# Nanobody variants against a Serratia lipoprotein

The target is a membrane lipoprotein lipid attachment site-containing protein from Serratia.

Target sequence: MRKIILAIVATAIFSGCTTGQLENQKPIFSSHSNKSPEKYTKCLAPKWQDINSTASVIETENGFRITTQGLGALSMATIEPDGAGGSNVNVYAVSRGFNNLWERDAKGCL

Starting nanobody, numbered sequentially along the chain: QVQLQESGGGLVQPGGSLRLSCAASGTPVSANLMGWYRQAPGKERELVASIYRSGRTDYAESVEGRFTISRDNVKNTLYLQMNSLKPEDTAMYYCRDDVLGSWGQGTQVTVSS

Here is the predicted structure of the unmutated complex.
């Protein structure tokens, strides 16, 4: 029983979340910015790198993603064109955290 | 595994000072955003101060100008210098690795005449 519980816990920790699994969750932060996707991403990426060095930017067909990693994805931002020169910003995280660390910088870059 | 151990709490008179320490193992204190939190009886745990990988700091409005967060990367230790202490600062104080979600067990600070 304890070995099975430990194996389940270790498997869950070891598996982590993929960015796809994070994207299927409700965002912890959603907002609009007048900055273009590129300009918004240039603001947010260094700030998340200052939280954790794994923060990296991926250009996508629909804009940009910023991800941070531990055993799996810890956080992700999607930054997509709003059709009028600005951006739709969504932030996802494994947990919101006690101090809203991912969300705080995302808000500051709006 | 990350382990955090707070120390330096105690009883102090209003207007006094304390320096809290958080000895870390399993991760450098410079690897992630680190923070000091506090929890008074019957209240929610609240952020007091943060230090980023770059050394940038942020403070709760209630402590700004009185408290200073810092770190020593050689000793792998996080600090909170608390000056001009008030009875409202009475709480259990915790350090935290805000990325990994790791907490210490806390150190009690009591400000009373």
């Amino acid at each position: 029983m304890r070995k099975i519980i430990l194996a389940i816990v270790a498997t869950a920790i070891f598996s982590g979340c993929t960015t796809g699994q994070l994207e299927n969750q409700k965002p912890i932060f959603s907002s609009h910015s007048n900055k273009s996707p590129e300009k918004y991403t240039k603001c947010l990426a260094p700030k998340w790198q200052d939280i954790n060095s794994t923060a990296s930017v991926i250009e996508t067909e629909n804009g940009f993603r910023i991800t941070t990693q531990g055993l799996g994805a810890l956080s992700m931002a999607t930054i997509e064109p709003d059709g009028a020169g600005g951006s739709n910003v969504n932030v996802y995280a494994v947990s919101r955290g006690f101090n809203n660390l991912w969300e705080r910088d995302a808000k500051g870059c709006l | 595994q990350v382990q955090l151990q707070e120390s330096g709490g105690g009883l102090v008179q209003p207007g006094g000072s304390l320096r809290l320490s958080c000895a870390a193992s399993g991760t450098p204190v410079s690897a992630n955003l680190m923070g000091w939190y506090r929890q008074a009886p019957g209240k929610e745990r609240e952020l007091v101060a943060s230090i980023y990988r770059s050394g940038r700091t942020d403070y709760a409005e209630s402590v700004e100008g009185r408290f200073t967060i810092s770190r020593d990367n050689v000793k792998n230790t996080l600090y909170l210098q608390m000056n001009s202490l008030k009875p409202e600062d009475t709480a259990m104080y915790y350090c935290r690795d805000d990325v990994l979600g790791s907490w210490g067990q806390g150190t009690q600070v009591t400000v009373s005449s």

All structures and binding outcomes here are computational predictions, and none has been measured.

## 1. Leu33→Ile, Asp98→Glu

Taken together, these edits are predicted to disfavor binding, so the starting design remains the parent. In CDR1, Ile33 preserves leucine's contacts with target Ile51 and Leu101. In CDR3, the longer Glu98 loses aspartate's hydrogen bond to target Asn99, which may account for the decline.

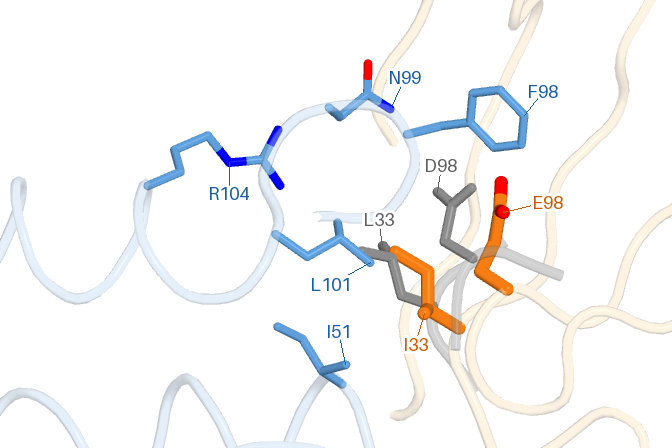
Leu33→Ile and Asp98→Glu near target Ile51, Phe98, Asn99 and Leu101, with old side chains gray, new ones orange and target residues blue. These views use one predicted model apiece and draw its polar contacts as dashes; some don't hold up in repeat predictions, and the text doesn't count them.

## 2. Arg53→His

Grafting Arg53→His onto the parent improves its predicted grip, and the candidate becomes the new parent. This CDR2 residue gives up a hydrogen bond to target Gln49 and some packing, but stays against target Asp50 and Ser53. The compact ring may let neighboring loops settle: binder Ala31 gains a backbone hydrogen bond to target Ser53, while binder Arg96 and Val99 reach target Phe98 and Trp102, respectively.

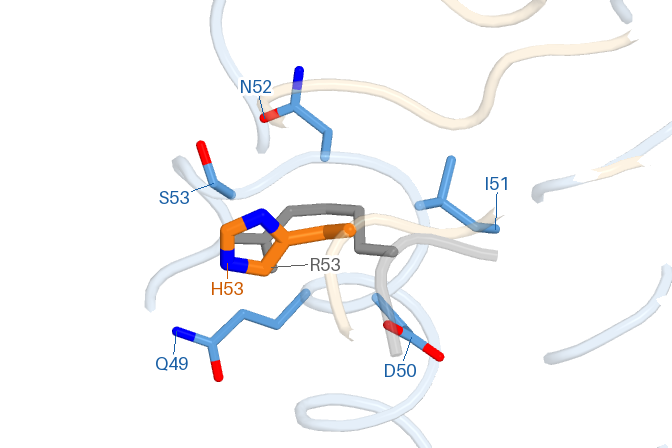
Arg53→His beside target Gln49 through Ser53.

## 3. Ala31→Lys, His53→Arg

For this pair, the model expects binding to fall, and the parent stays. Arg53 recovers its earlier contacts, but Lys31 loses the backbone bond to target Ser53, and CDR3 sheds packing against target Leu74, Phe98 and Trp102. Arginine's more extensive contacts again accompany a poorer fit elsewhere, although lysine may share responsibility.

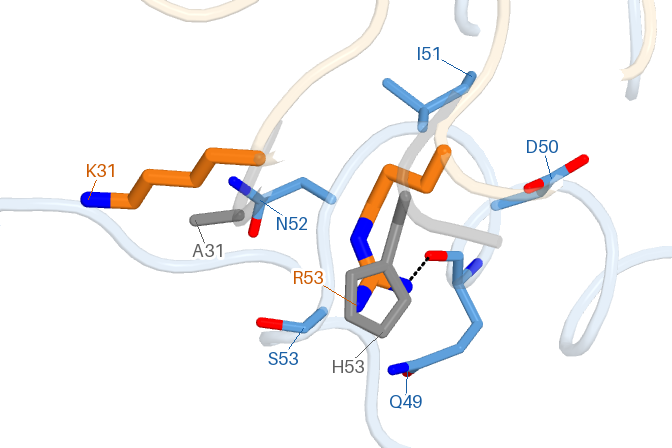
His53→Arg and Ala31→Lys along target Gln49 through Ser53.

## 4. Arg56→Glu

With Arg56→Glu, the binder is predicted to hold the target less firmly, so arginine is retained. Its salt bridge from CDR2 to target Asp50 gives way to two nearby negative charges, which probably repel each other.

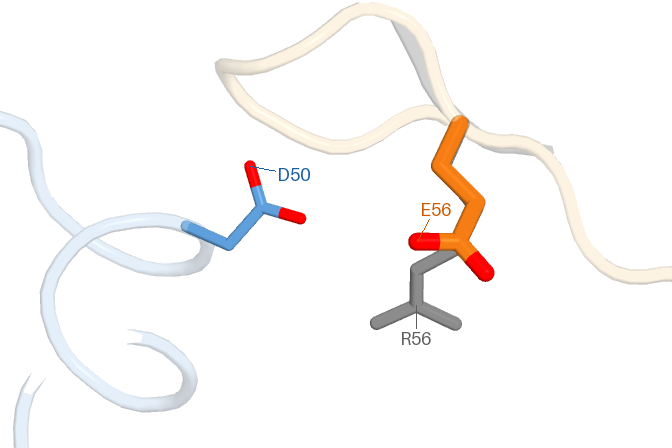
Arg56→Glu opposite target Asp50.

## 5. Ala31→Gln, Arg96→His

This candidate's computed affinity increases, and both edits are carried forward. Gln31 keeps the backbone bond to target Ser53, and His96 packs against target Phe98 as arginine did. Binder Asp98 gains packing and a backbone hydrogen bond with that phenylalanine, while framework Tyr37 loses its bond to target Asn99. Better seating of CDR3 is plausible, but neither edit can be credited alone.

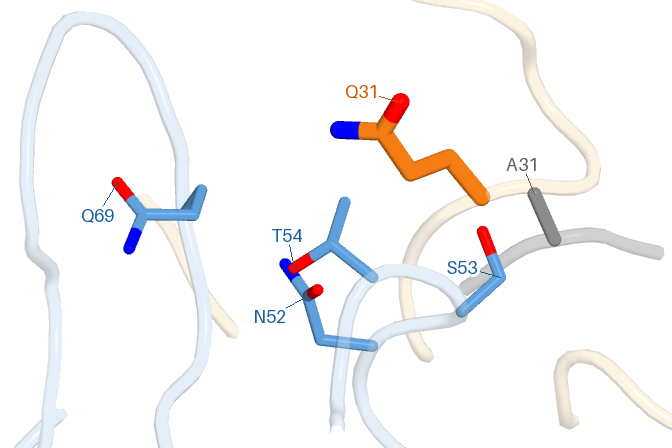
Ala31→Gln near target Asn52, Ser53, Thr54 and Gln69.

## 6. Asp98→Glu

Under Asp98→Glu, predicted affinity holds about steady, and the parent is kept. Glu98 only grazes the target loop where aspartate bonded to Phe98, and binder His96 loses its packing there. A restored bond from binder Tyr37 to target Asn99 and new packing of binder Val99 against target Asn52 may compensate.

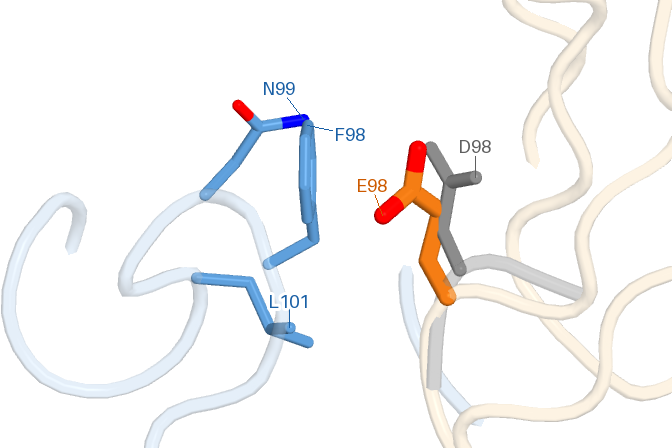
Asp98→Glu near target Phe98, Asn99 and Leu101.

## 7. Asn32→Trp, Ser54→Met

In combination, these edits strongly disfavor binding in the model and are dropped. Trp32 in CDR1 replaces a hydrogen bond to target Asn52 with packing. Met54 in CDR2 keeps its backbone bond to target Asp50 but lacks serine's bonding hydroxyl. Nonpolar bulk seems a poor substitute at these polar sites.

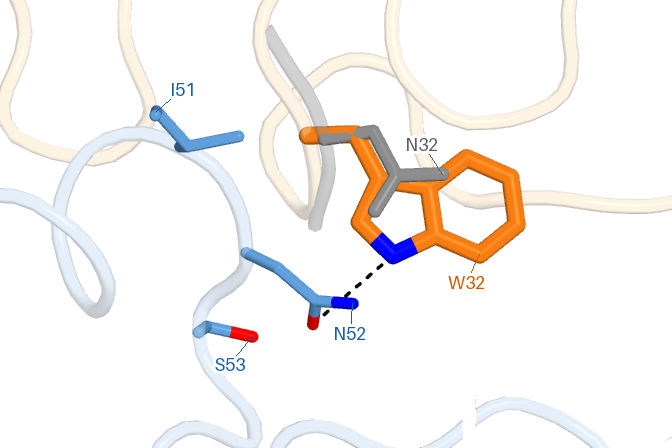
Asn32→Trp beside target Ile51, Asn52 and Ser53.

## 8. Leu33→Ala, Asp58→Asn, Asp98→Glu, Leu100→Tyr

Adding these edits tightens the modelled grip, making this candidate the parent. Ala33 preserves the backbone bond and packing with target Ile51, and position 58 still makes no lasting contact. Glu98 now hydrogen-bonds to the backbone of target Phe98 and Asn99, while Tyr100 packs against target Leu74, where leucine had no stable contact. Binder His96 also bonds to the backbone of target Phe98, and binder Tyr52 reaches target Leu101.

Because Asp98→Glu alone was neutral, its new contacts probably depend on the accompanying edits. The smaller Ala33 may make room for it.

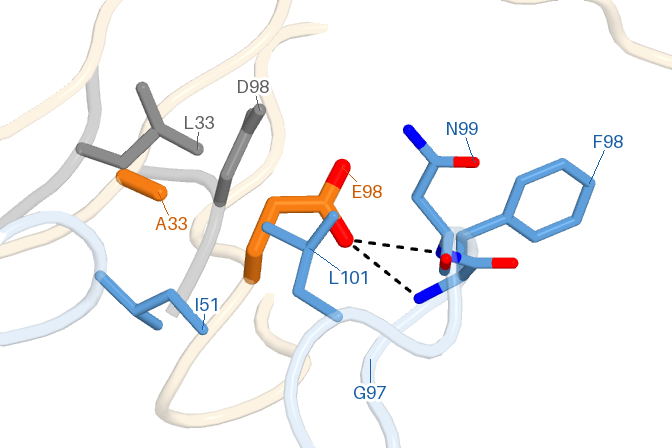
Asp98→Glu and Leu33→Ala near target Ile51, Phe98, Asn99 and Leu101.

## 9. Gln31→Lys, Asn32→Ile, Ala33→Val, Ser54→Trp

For this set, the model expects binding to fall sharply, and the parent stands. No reliable pose emerges, so the new contacts are unknown. The original residues all hydrogen-bond to target Asp50 through Ser53, and Ile32 and Trp54 lack the small polar side chains used there, a possible cause.

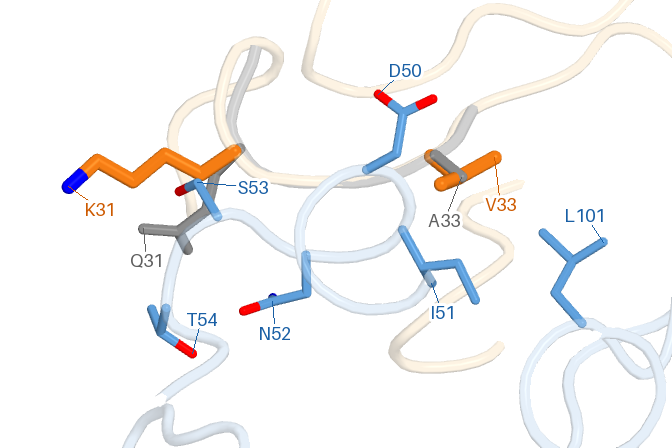
Ala33→Val and Gln31→Lys near target Asp50 through Thr54, with the variant laid onto the parent's pose.

## 10. Asn32→Ser, Tyr52→Asp, Glu98→Gly, Val99→Arg

With these edits, the binder is predicted to hold far less firmly, and none is kept. The pose shifts, and Ser32 loses the bond to target Asn52. Asp52 forms a salt bridge with target Arg104 but sits near the like charges of target Asp50 and Asp105. Gly98 and Arg99 bond to target Asn52 and Gln69, respectively, apparently a poor exchange for glutamate's hydrogen bonds and valine's hydrophobic packing.

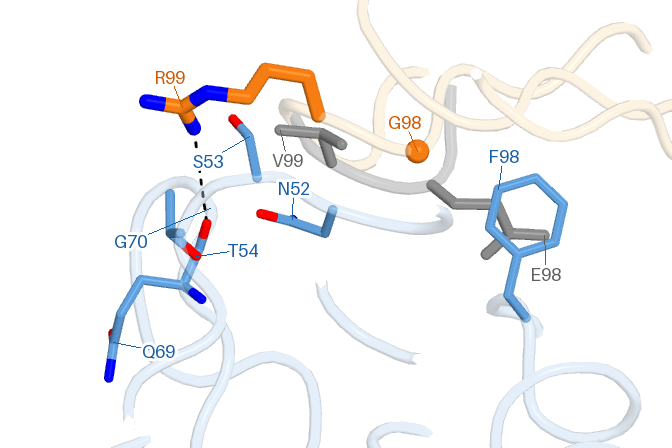
Val99→Arg and Glu98→Gly near target Asn52, Gln69 and Phe98, with the parent laid onto the new pose.

## 11. Tyr52→Leu, Gly101→Asp

This candidate's predicted affinity decreases, leaving the parent in place. Leu52 still touches target Asp50 but no longer reaches target Leu101. In CDR3, Asp101 gains a hydrogen bond to the backbone of target Phe98, while binder His96 and Glu98 lose theirs, suggesting competition for the same loop.

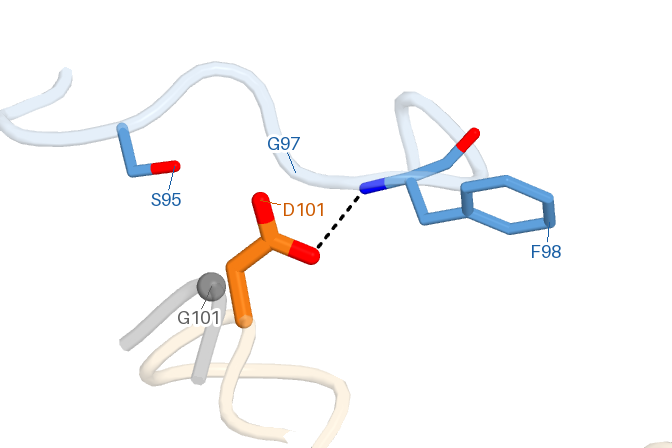
Gly101→Asp near target Ser95, Gly97 and Phe98.

## 12. Tyr52→Leu, Glu98→Gln

Under this pair, computed affinity goes down steeply, and both edits are discarded. Leu52 again misses target Leu101. Gln98 packs against that leucine but loses glutamate's bonds to the backbone of target Phe98 and Asn99, and binder His96 disengages from Phe98. The larger loss than in candidate 11 suggests that position 98 matters.

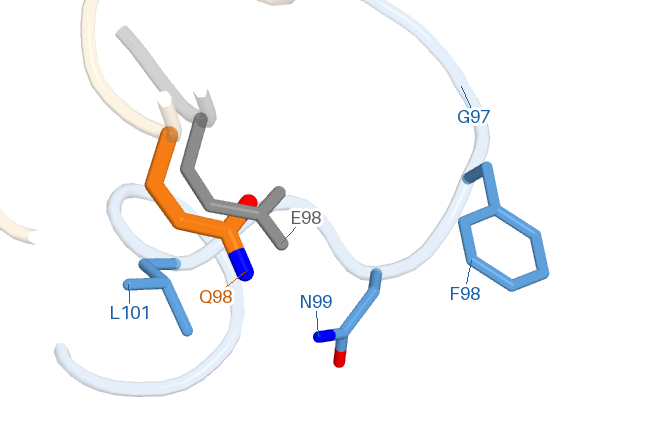
Glu98→Gln beside target Gly97, Phe98, Asn99 and Leu101.

## 13. Tyr52→Phe, His53→Phe, Val99→Asp, Tyr100→Phe

Taken as a group, these edits are predicted to disfavor binding severely and are not adopted. The model finds no dependable pose. Placing a charged aspartate where valine meets target Ile51 and Trp102 could be costly, but the three phenylalanines, each removing a polar group, may also contribute.

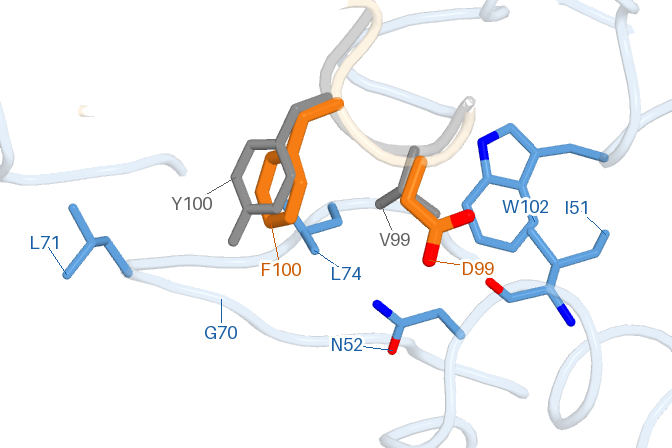
Val99→Asp and Tyr100→Phe near target Ile51, Leu74 and Trp102, with the variant laid onto the parent's pose.

## 14. Tyr100→Asp

Introducing Tyr100→Asp greatly loosens the predicted grip, so tyrosine stays. Aspartate abandons target Leu74 and only brushes target Val94 and Ser95. Binder His96 and Glu98 lose their bonds to target Phe98, despite new hydrogen bonds elsewhere. The aromatic ring probably suits this nonpolar patch and helps position the rest of CDR3.

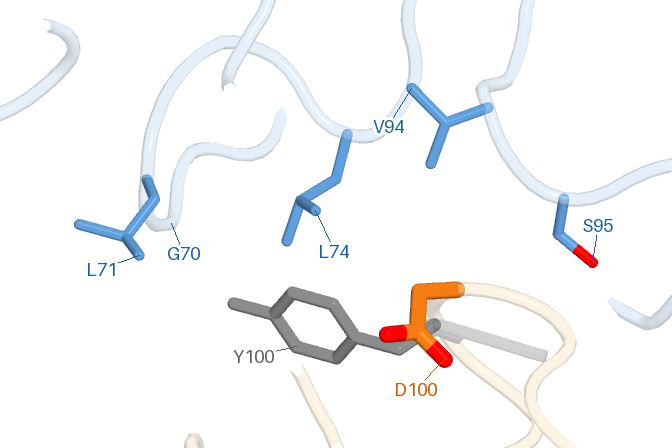
Tyr100→Asp near target Leu74, Val94 and Ser95.

## 15. Asn32→Val, His96→Ile, Val99→Leu, Gly101→Asn

For these edits, the model expects a large fall in binding, and the parent is unchanged. The pose shifts, Val32 cannot reproduce the side-chain bond to target Asn52, and Ile96 leaves target Phe98. Leu99 moves from target Ile51 and Trp102 to Leu74, while Asn101 rests against target Ser95. The new packing seems insufficient to replace the lost anchors.

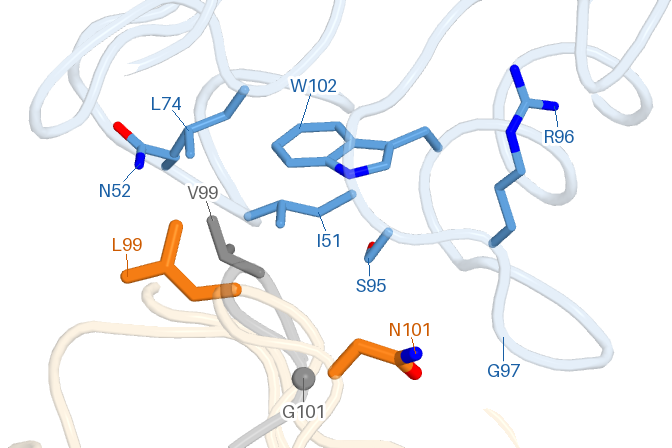
Val99→Leu and Gly101→Asn near target Ile51, Leu74, Ser95 and Trp102.

## 16. His53→Tyr, Ser54→Asn, Val99→Leu, Tyr100→Trp

With this set, the binder is expected to hold much less firmly, and the candidate is set aside. Each edit enlarges a contacting residue, two beside target Asp50 and two facing target Ile51, Trp102 or Leu74. Crowding is conceivable, but without a credible pose the cause remains unresolved.

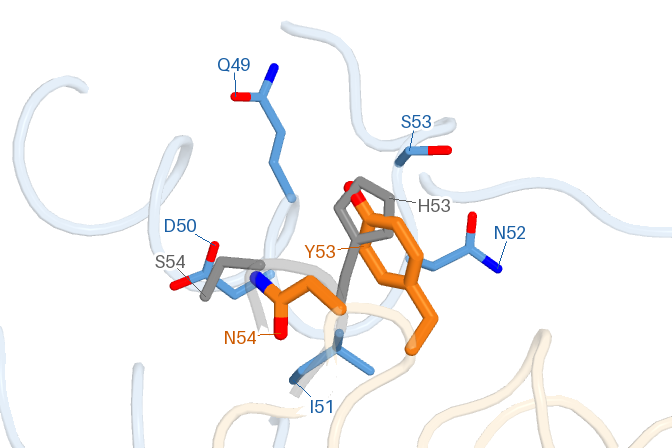
His53→Tyr and Ser54→Asn along target Gln49 through Ser53.

## 17. Glu98→Gln

This candidate's modelled affinity decreases sharply, so glutamate is retained. Gln98 keeps packing against target Leu101 but loses the bonds to the backbone of target Phe98 and Asn99, and binder His96 again lets go. Added framework contacts from Tyr37 and Arg45 do not rescue it. Since the two side chains are nearly the same size, the carboxylate probably matters as a stronger acceptor for backbone NH groups.

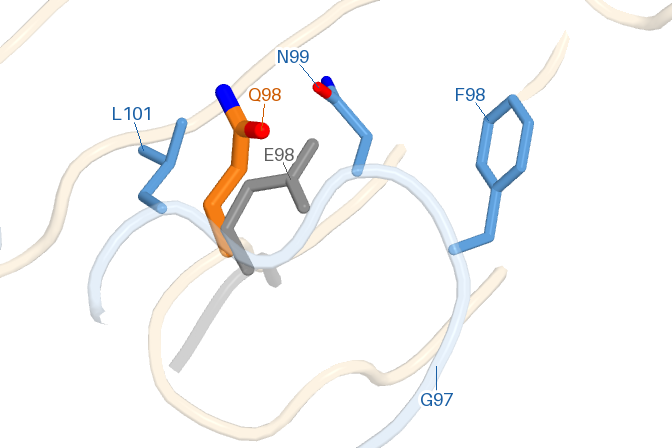
Glu98→Gln facing target Gly97, Phe98, Asn99 and Leu101.

## 18. Glu98→Gln, Val99→Thr

Under these edits, predicted affinity goes down substantially, and the parent is kept. Gln98 again lacks glutamate's hydrogen bonds, while the more polar Thr99 trades target Ile51 and Trp102 for Asn52 and Leu74. Glu98→Gln alone produces a large loss, so threonine's own effect is uncertain.

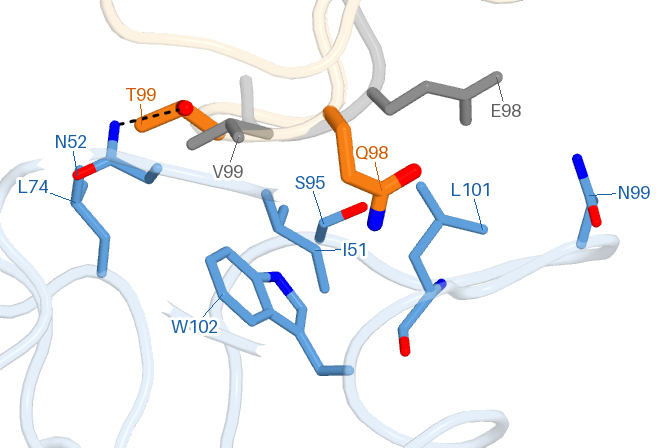
Glu98→Gln and Val99→Thr near target Ile51, Asn52, Leu74, Asn99 and Trp102.

## Final design and target preferences

Candidate 8 is the best overall, with a confidently modelled interface and much stronger predicted binding than the start. It carries Ala31→Gln, Leu33→Ala, Arg53→His, Asp58→Asn, Arg96→His, Asp98→Glu and Leu100→Tyr.

Final sequence: QVQLQESGGGLVQPGGSLRLSCAASGTPVSQNAMGWYRQAPGKERELVASIYHSGRTNYAESVEGRFTISRDNVKNTLYLQMNSLKPEDTAMYYCHDEVYGSWGQGTQVTVSS

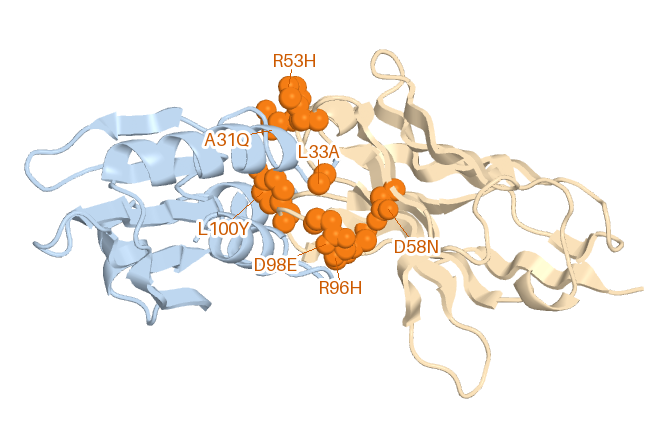
The final complex, with the target pale blue, the binder pale orange and side chains that differ from the start as orange spheres.

Along target Asp50 through Ser53, the predictions favor backbone pairing through binder positions 31, 33 and 53, supported by the small polar side chains of Asn32 and Ser54. Histidine is preferred to arginine at 53, and the positive Arg56 complements target Asp50.

At the target's Phe98–Asn99 loop, they favor binder Glu98 as a hydrogen-bond acceptor, in the company of Ala33, His96 and Tyr100, with framework Tyr37 and Trp103 packing against the phenylalanine. Hydrophobic contacts complete the interface: binder Tyr52 on target Leu101, Val99 on target Ile51 and Trp102, and Tyr100 on target Leu74.

The clearest things to avoid, each predicted from a single edit, are glutamate at binder position 56, glutamine at 98 and aspartate at 100. Combined edits also argue, less directly, against nonpolar side chains at 32 and 54 and against replacing Tyr52 or Val99.